The starting design was a helical minibinder of 86 residues, set against an ArnR1-like winged helix-turn-helix domain-containing protein from Nitrososphaerota.

The target's sequence: MRTRDKYDIFSDILKAAGRRNVGSTIAEVTKEASLNPEQAKELIIDMLEIGLLEFNKEKTLKTTTKGWQFVRIYENLSEFIPISSKIDHMSVGAI

The starting binder's sequence: MTEREREIVDRSIDLAMLRIDEKNPLPKMSSEEWERIFEEAERLPAELKKLGLMDEVREIVKEFKDDGVEKYYEYKRRRGLEGGNQ

Predicted complex (target, then binder):
């Protein structure tokens, strides 16, 4: 029942792509963000189109300045969000 | 709740829904729009915690997330009618 929404996944991709100074391969990002290859391909294309990711000359992914700004705003806005309702069900509070 | 506290709560809910609602254009916004939101996103959680309203905002956001974003759009529409001209 571990469910990420789209922006959780965007953040994971951006952190994976930005992990290496020289960039990360699509395979590395796919693995590190815990995605299947088809899902990763679709999301990475979307993120390239809106400027959160870019390819460098080595055919590796890098997180752009805009991509890092997205991670920061995503994390700040997540403070307004409670732990998900599935986490509430995992809580071992009283019956 | 004071008028100022209501404005802070309403704005915080709007910001939270940028994060939750996939129809929201958060990733497509300009860097200038993000810079404005950044200041609010750092300031408003601290203000809510000082006022003791953070949990109230989180419960409202949970309701919109769990029960459907259409409730959020109805709330926003009603809020606009109260703040607009009707």

The binder's three helices gathered around target Phe80, and its first helix directed Arg19 toward target Asp5 and Asp8. A loop crossed target Tyr7, while the second helix lay along the target helix bearing Gln69, Arg72, Ile73 and Asn76. Every structure and binding effect described here was computed, and none was measured.

A script chose the replacements, each time modifying the best sequence so far, the working design. The M29L+I37L variant's predicted binding outperformed the starting design's, and it became the working design. Loop residue Met29 had grazed target Lys66, whereas Leu29 had no lasting partner. In the second helix, Leu37 rested on target Ile73 as Ile37 had. Binder Trp34 and Ala41 gained hydrogen bonds while some packing elsewhere disappeared, suggesting a small resettling, but neither replacement could be credited alone.

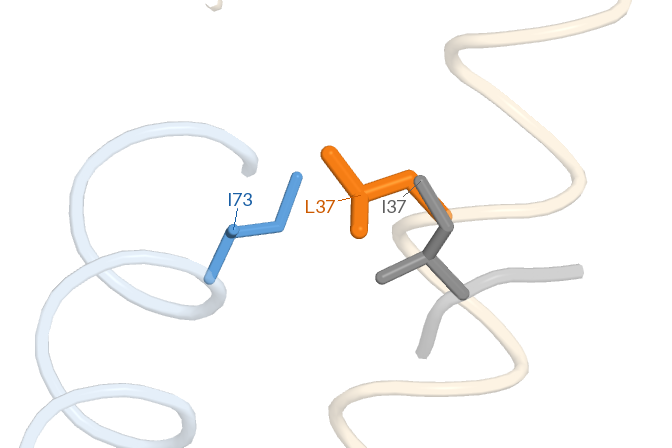
I37L beside target Ile73, with the old side chain gray, the new one orange and target residues blue. Only one of the repeated predictions is pictured each time, with dashes for its possible hydrogen bonds; only those that persist from model to model count as bonds in the text.

With R58K, the binder was predicted to hold the target less firmly. From the third helix, Arg58 had hydrogen-bonded to the backbone of target Glu79 and lain against Phe80 and Pro82. Lysine kept only the Phe80 contact, so arginine's reach and flat guanidinium group probably mattered beyond its charge.

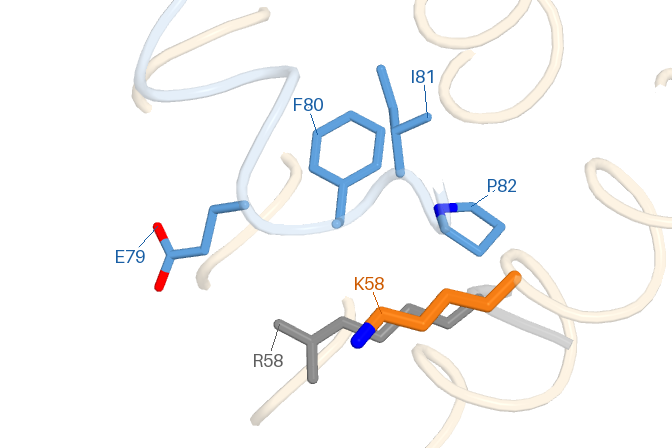
R58K with target Glu79, Phe80, Ile81 and Pro82.

Per the model, binding after E42D moved downward from the working design. In the second helix, aspartate preserved Glu42's salt bridge to target Arg72 and hydrogen bond to Asn76, but no longer packed against that arginine. Binder Leu37 also left target Ile73. The shorter side chain may have kept its polar partners at the expense of fit.

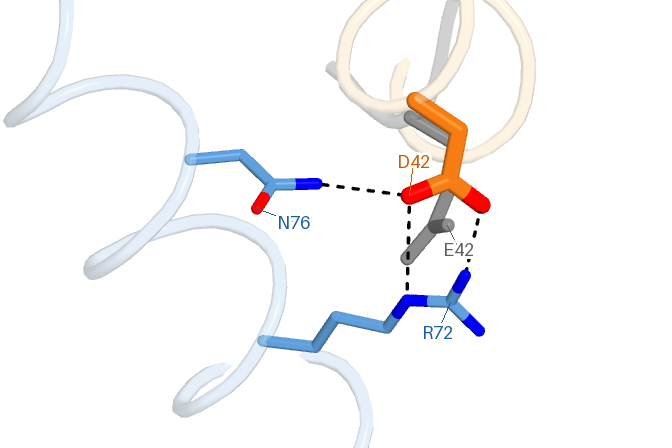
E42D with target Arg72 and Asn76.

The F38V variant's computed binding underperformed the working design's. Phe38, in the second helix, had spread across target Gln69, Arg72 and Ile73. Valine fell short of Arg72, and hydrogen bonds elsewhere were lost, suggesting that this surface suited a broad side chain.

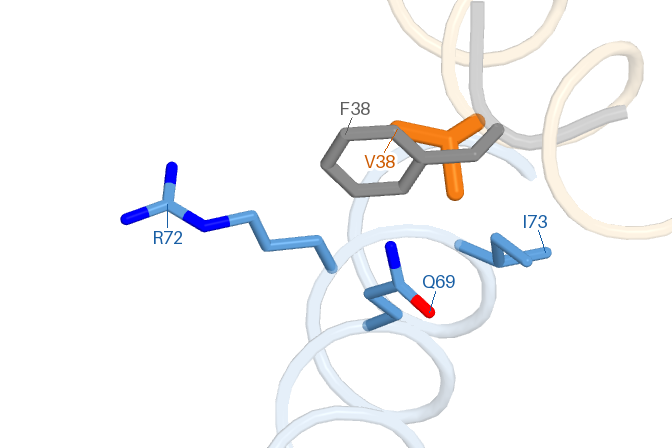
F38V with target Gln69, Arg72 and Ile73.

With E42Y, the modelled binder held the target less firmly. The neutral tyrosine gave up glutamate's salt bridge to target Arg72 and only brushed Asn76. Aromatic bulk was apparently no substitute for an acid of the appropriate length.

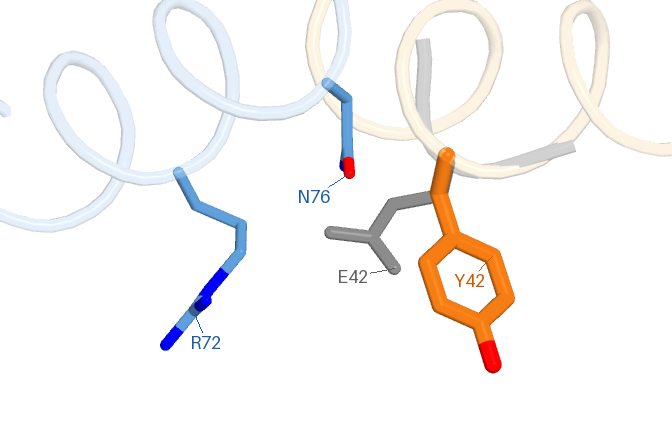
E42Y with target Arg72 and Asn76.

Predicted binding after W34L moved neither up nor down to any clear degree, and the working design stayed. Second-helix Trp34 had covered target Lys66, Gln69, Phe70 and Ile73, also hydrogen-bonding to Gln69. Leucine lost that bond and Phe70, but binder Pro27 reached Phe70 and neighboring backbone hydrogen bonds appeared, perhaps compensating.

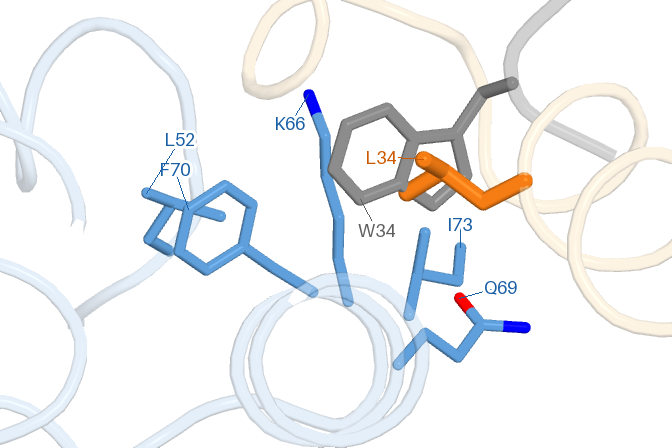
W34L with target Leu52, Lys66, Gln69, Phe70 and Ile73.

The L18M+R19E variant's predicted binding fell far short of the working design's, and no reliable bound arrangement emerged. In the first helix, Leu18 had only skimmed target Tyr7, while Arg19 had formed salt bridges with Asp5 and Asp8. Putting an acid opposite those acids was the likelier culprit, although the replacements were not separated.

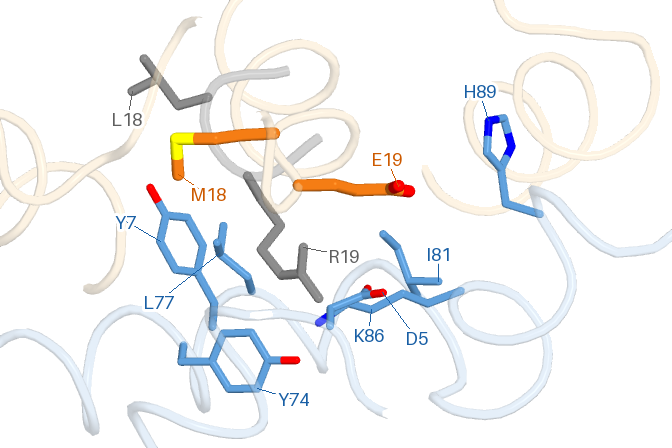
L18M+R19E with target residues including Asp5, Tyr7, Tyr74, Leu77 and Ile81.

With L44A, the binder was expected to hold the target far less firmly, and the model could not place it with confidence. Leu44, in the second helix, had only marginal contact with target Phe80, so its interface contacts did not explain this. It may have supported the binder's own fold.

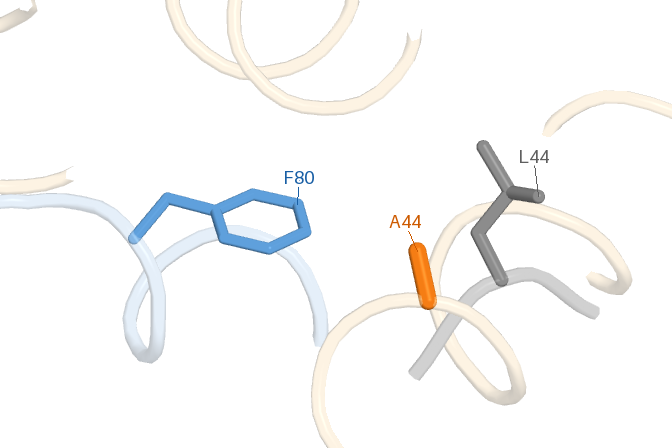
L44A beside target Phe80.

Per the model, binding after N24D moved upward, and this became the working design. Loop residue Asn24 had made a backbone hydrogen bond with target Tyr7. Aspartate retained it, packed against Lys6 and Tyr7, and formed a salt bridge with Lys6. Adding a negative charge beside that lysine, with almost no change in shape, plausibly accounted for the gain.

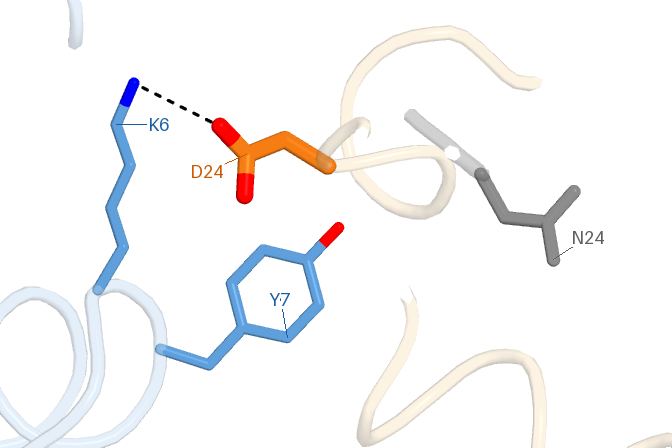
N24D with target Lys6 and Tyr7, the old binder laid onto the new pose.

The S12A+L44E variant's computed binding greatly underperformed the working design's. Ala12, in the first helix, met target Phe80 as serine had, whereas Glu44 lost leucine's faint contact with it. Given the L44A result, losing a hydrophobic support at position 44 seemed the likelier cause, though S12A was never tested alone.

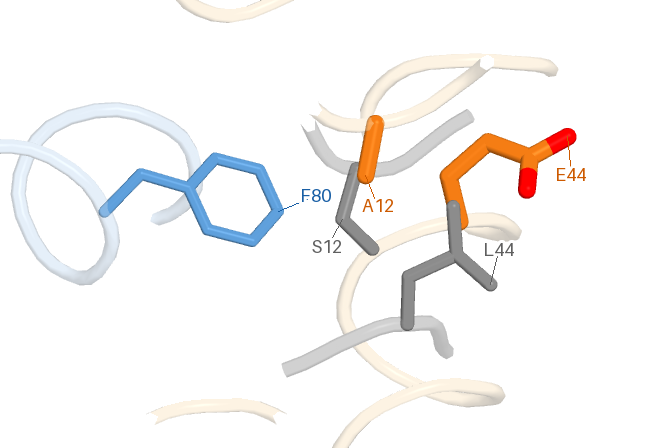
S12A+L44E beside target Phe80.

With F38T+E42Q, the binder was predicted to hold the target less firmly. Threonine surrendered the ring's broad packing and merely grazed target Ile73 and Asn76, while glutamine lost the salt bridge to Arg72 and the hydrogen bond to Asn76. Either change could have weakened the second helix's grip.

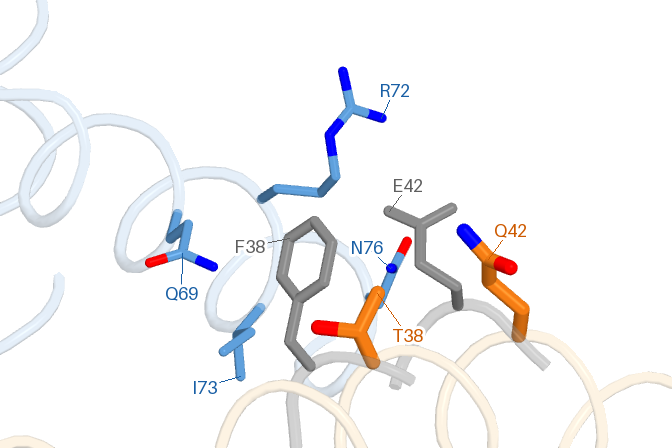
F38T+E42Q with target Gln69, Arg72, Ile73 and Asn76.

Modelled binding after R19K moved downward. Lysine still lay against target Tyr74 and Ile81, but lost the salt bridges to Asp5 and Asp8, the hydrogen bond to Ser78, and packing on Tyr7 and Leu77. Arginine's forked tip can serve several partners at once, which probably explained why positive charge alone was insufficient.

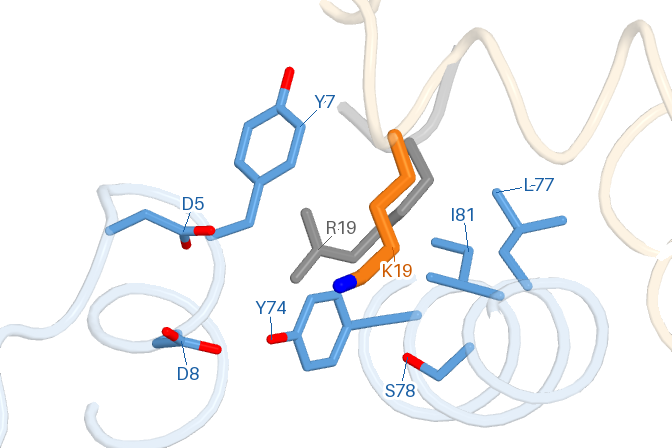
R19K with target Asp5, Tyr7, Asp8, Tyr74, Leu77, Ser78 and Ile81.

The L26K variant's predicted binding underperformed the working design's. Loop residue Leu26 had nestled against target Tyr7, Phe70 and Leu77, a hydrophobic patch poorly suited to a charge. Lysine met Ile50 instead, and binder Asp24 lost its salt bridge to target Lys6, suggesting that the loop had shifted.

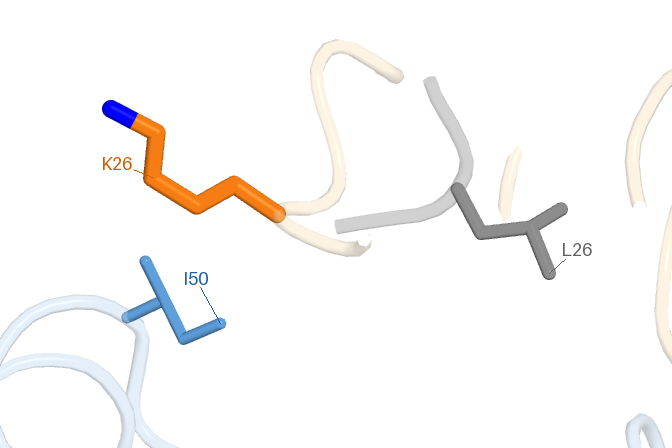
L26K beside target Ile50, the old binder laid onto the new pose.

With A16G, the modelled binder held the target far less firmly and had no dependable placement. Ala16's methyl group had rested on target Phe80. Glycine removes that group and tends to destabilize helices, so both the contact and the first helix may have suffered.

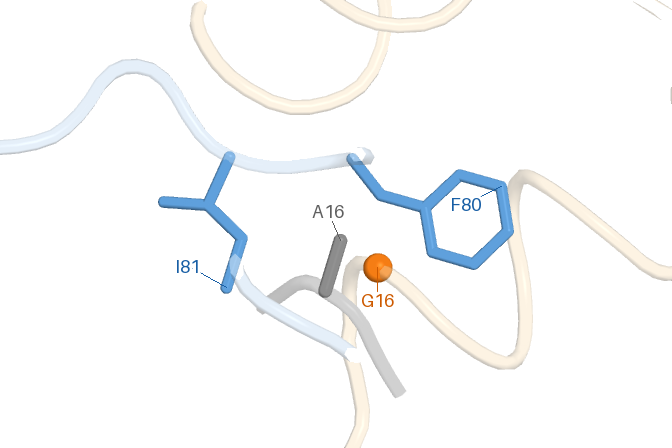
A16G with target Phe80 and Ile81.

Per the model, binding after P45K moved upward, giving a new working design. Second-helix Pro45 had touched target Asn76 and Phe80. Lysine kept the Phe80 contact while adding a salt bridge to Glu79 and a hydrogen bond to the Asn76 backbone. Its long stem and charged tip seemed to suit this boundary between aromatic and acidic surface, and removing proline may also have eased the helix.

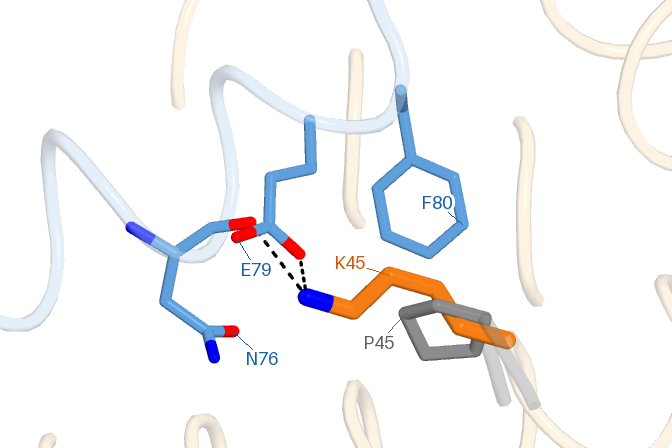
P45K with target Asn76, Glu79 and Phe80, the old binder laid onto the new pose.

The W34Q+E42Q variant's expected binding fell far below the working design's. Gln34 stayed against target Gln69 and hydrogen-bonded to the Phe70 backbone, but lost tryptophan's packing on Lys66, Phe70 and Ile73. Gln42 removed a negative charge near target Glu79, yet lost the Asn76 hydrogen bond. Leucine's earlier tolerance suggested that position 34 needed hydrophobic character, but the blame could not be divided.

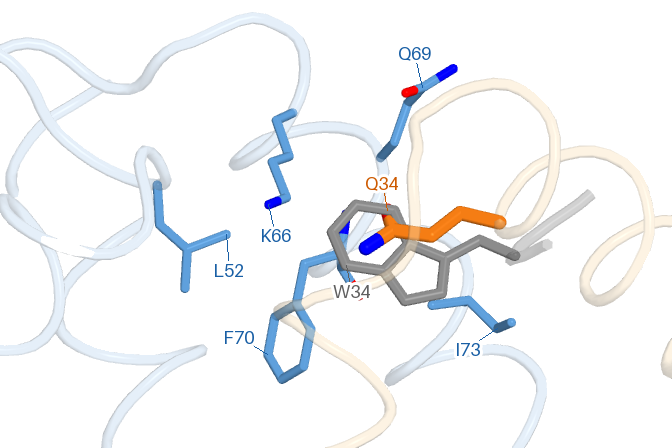
W34Q with target Leu52, Lys66, Gln69, Phe70 and Ile73.

With R19K+P27I, the binder was predicted to hold the target much less firmly. Lys19 again missed target Asp5 and Asp8, though it kept the Ser78 hydrogen bond. In the loop, Ile27 extended proline's contacts with target Tyr7, Phe10 and Phe70 to Ile50 and Leu52. That wider coverage brought no rescue, and losing proline's rigidity may have added to the cost previously seen with R19K alone.

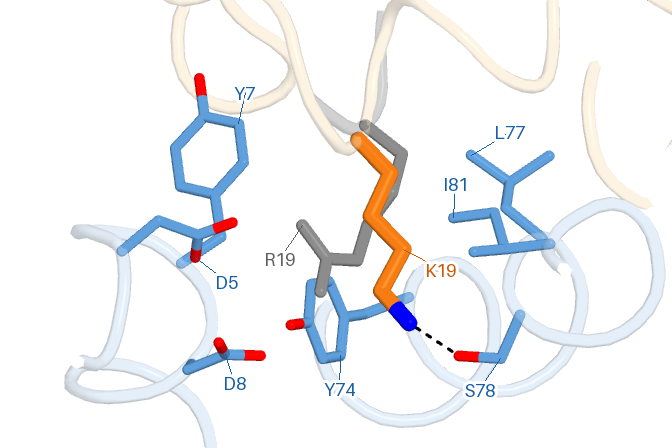
R19K with target Asp5, Tyr7, Asp8, Tyr74, Leu77, Ser78 and Ile81.

Computed binding after E22T+A41N moved sharply downward. In the loop, Thr22 still touched target Lys6 but lost glutamate's hydrogen bond to its backbone. In the second helix, Asn41 traded alanine's Phe80 contact for packing on target Asn76 and Leu77 and hydrogen bonds to Asn76. Binder Lys45 lost its own bond there, so crowding was possible, though neither replacement was isolated.

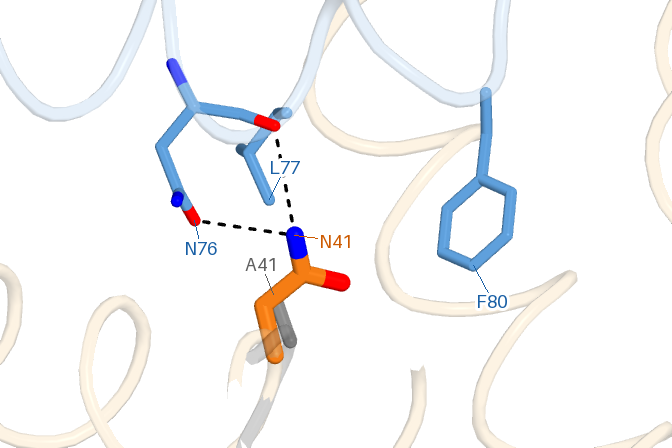
A41N with target Asn76, Leu77 and Phe80.

The F38L+R58M variant's predicted binding underperformed the working design's by a wide margin, with no trustworthy pose. Phe38 had covered target Arg72, Ile73 and Asn76, and Arg58 had bonded to the Glu79 backbone. Leucine offers less surface, and methionine's side chain cannot donate that hydrogen bond, so both may have contributed.

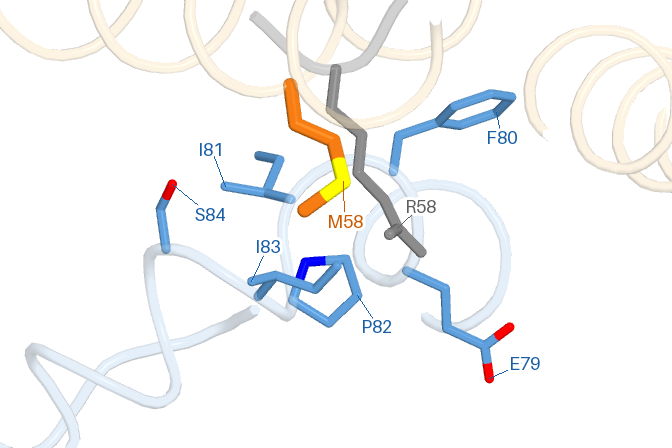
R58M with target Glu79, Phe80, Ile81, Pro82, Ile83 and Ser84.

The best design overall carried N24D+M29L+I37L+P45K. Its predicted binding was far better than the starting design's, and its interface was modelled with confidence.

Its sequence: MTEREREIVDRSIDLAMLRIDEKDPLPKLSSEEWERLFEEAERLKAELKKLGLMDEVREIVKEFKDDGVEKYYEYKRRRGLEGGNQ

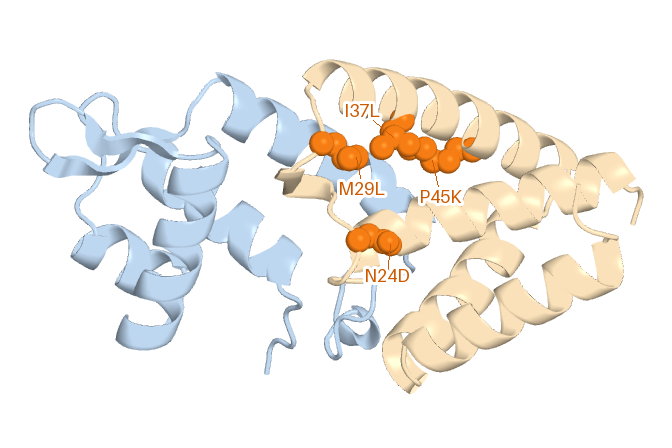
The whole final complex, with the target pale blue, the binder pale orange and side chains that differ from the start as orange spheres.

The predictions favored a close hydrophobic surround for target Phe80, including alanine at binder position 16, with leucine kept nearby at 44. They favored arginine at 19 for target Asp5 and Asp8, arginine at 58 for the Glu79 backbone, and lysine at 45 for Glu79's charge. In the binder's loop, they favored leucine at 26 on the target's aromatic patch and aspartate at 24, although its salt bridge to target Lys6 did not persist in the best design. Along the second helix, they favored tryptophan or leucine at 34, phenylalanine at 38 over target Arg72 and Ile73, and glutamate at 42 beside Asn76. They argued against swapping either arginine for lysine, shrinking positions 16, 38 or 44, shortening or neutralizing the acid at 42, and putting lysine at 26, where the target offered a hydrophobic surface.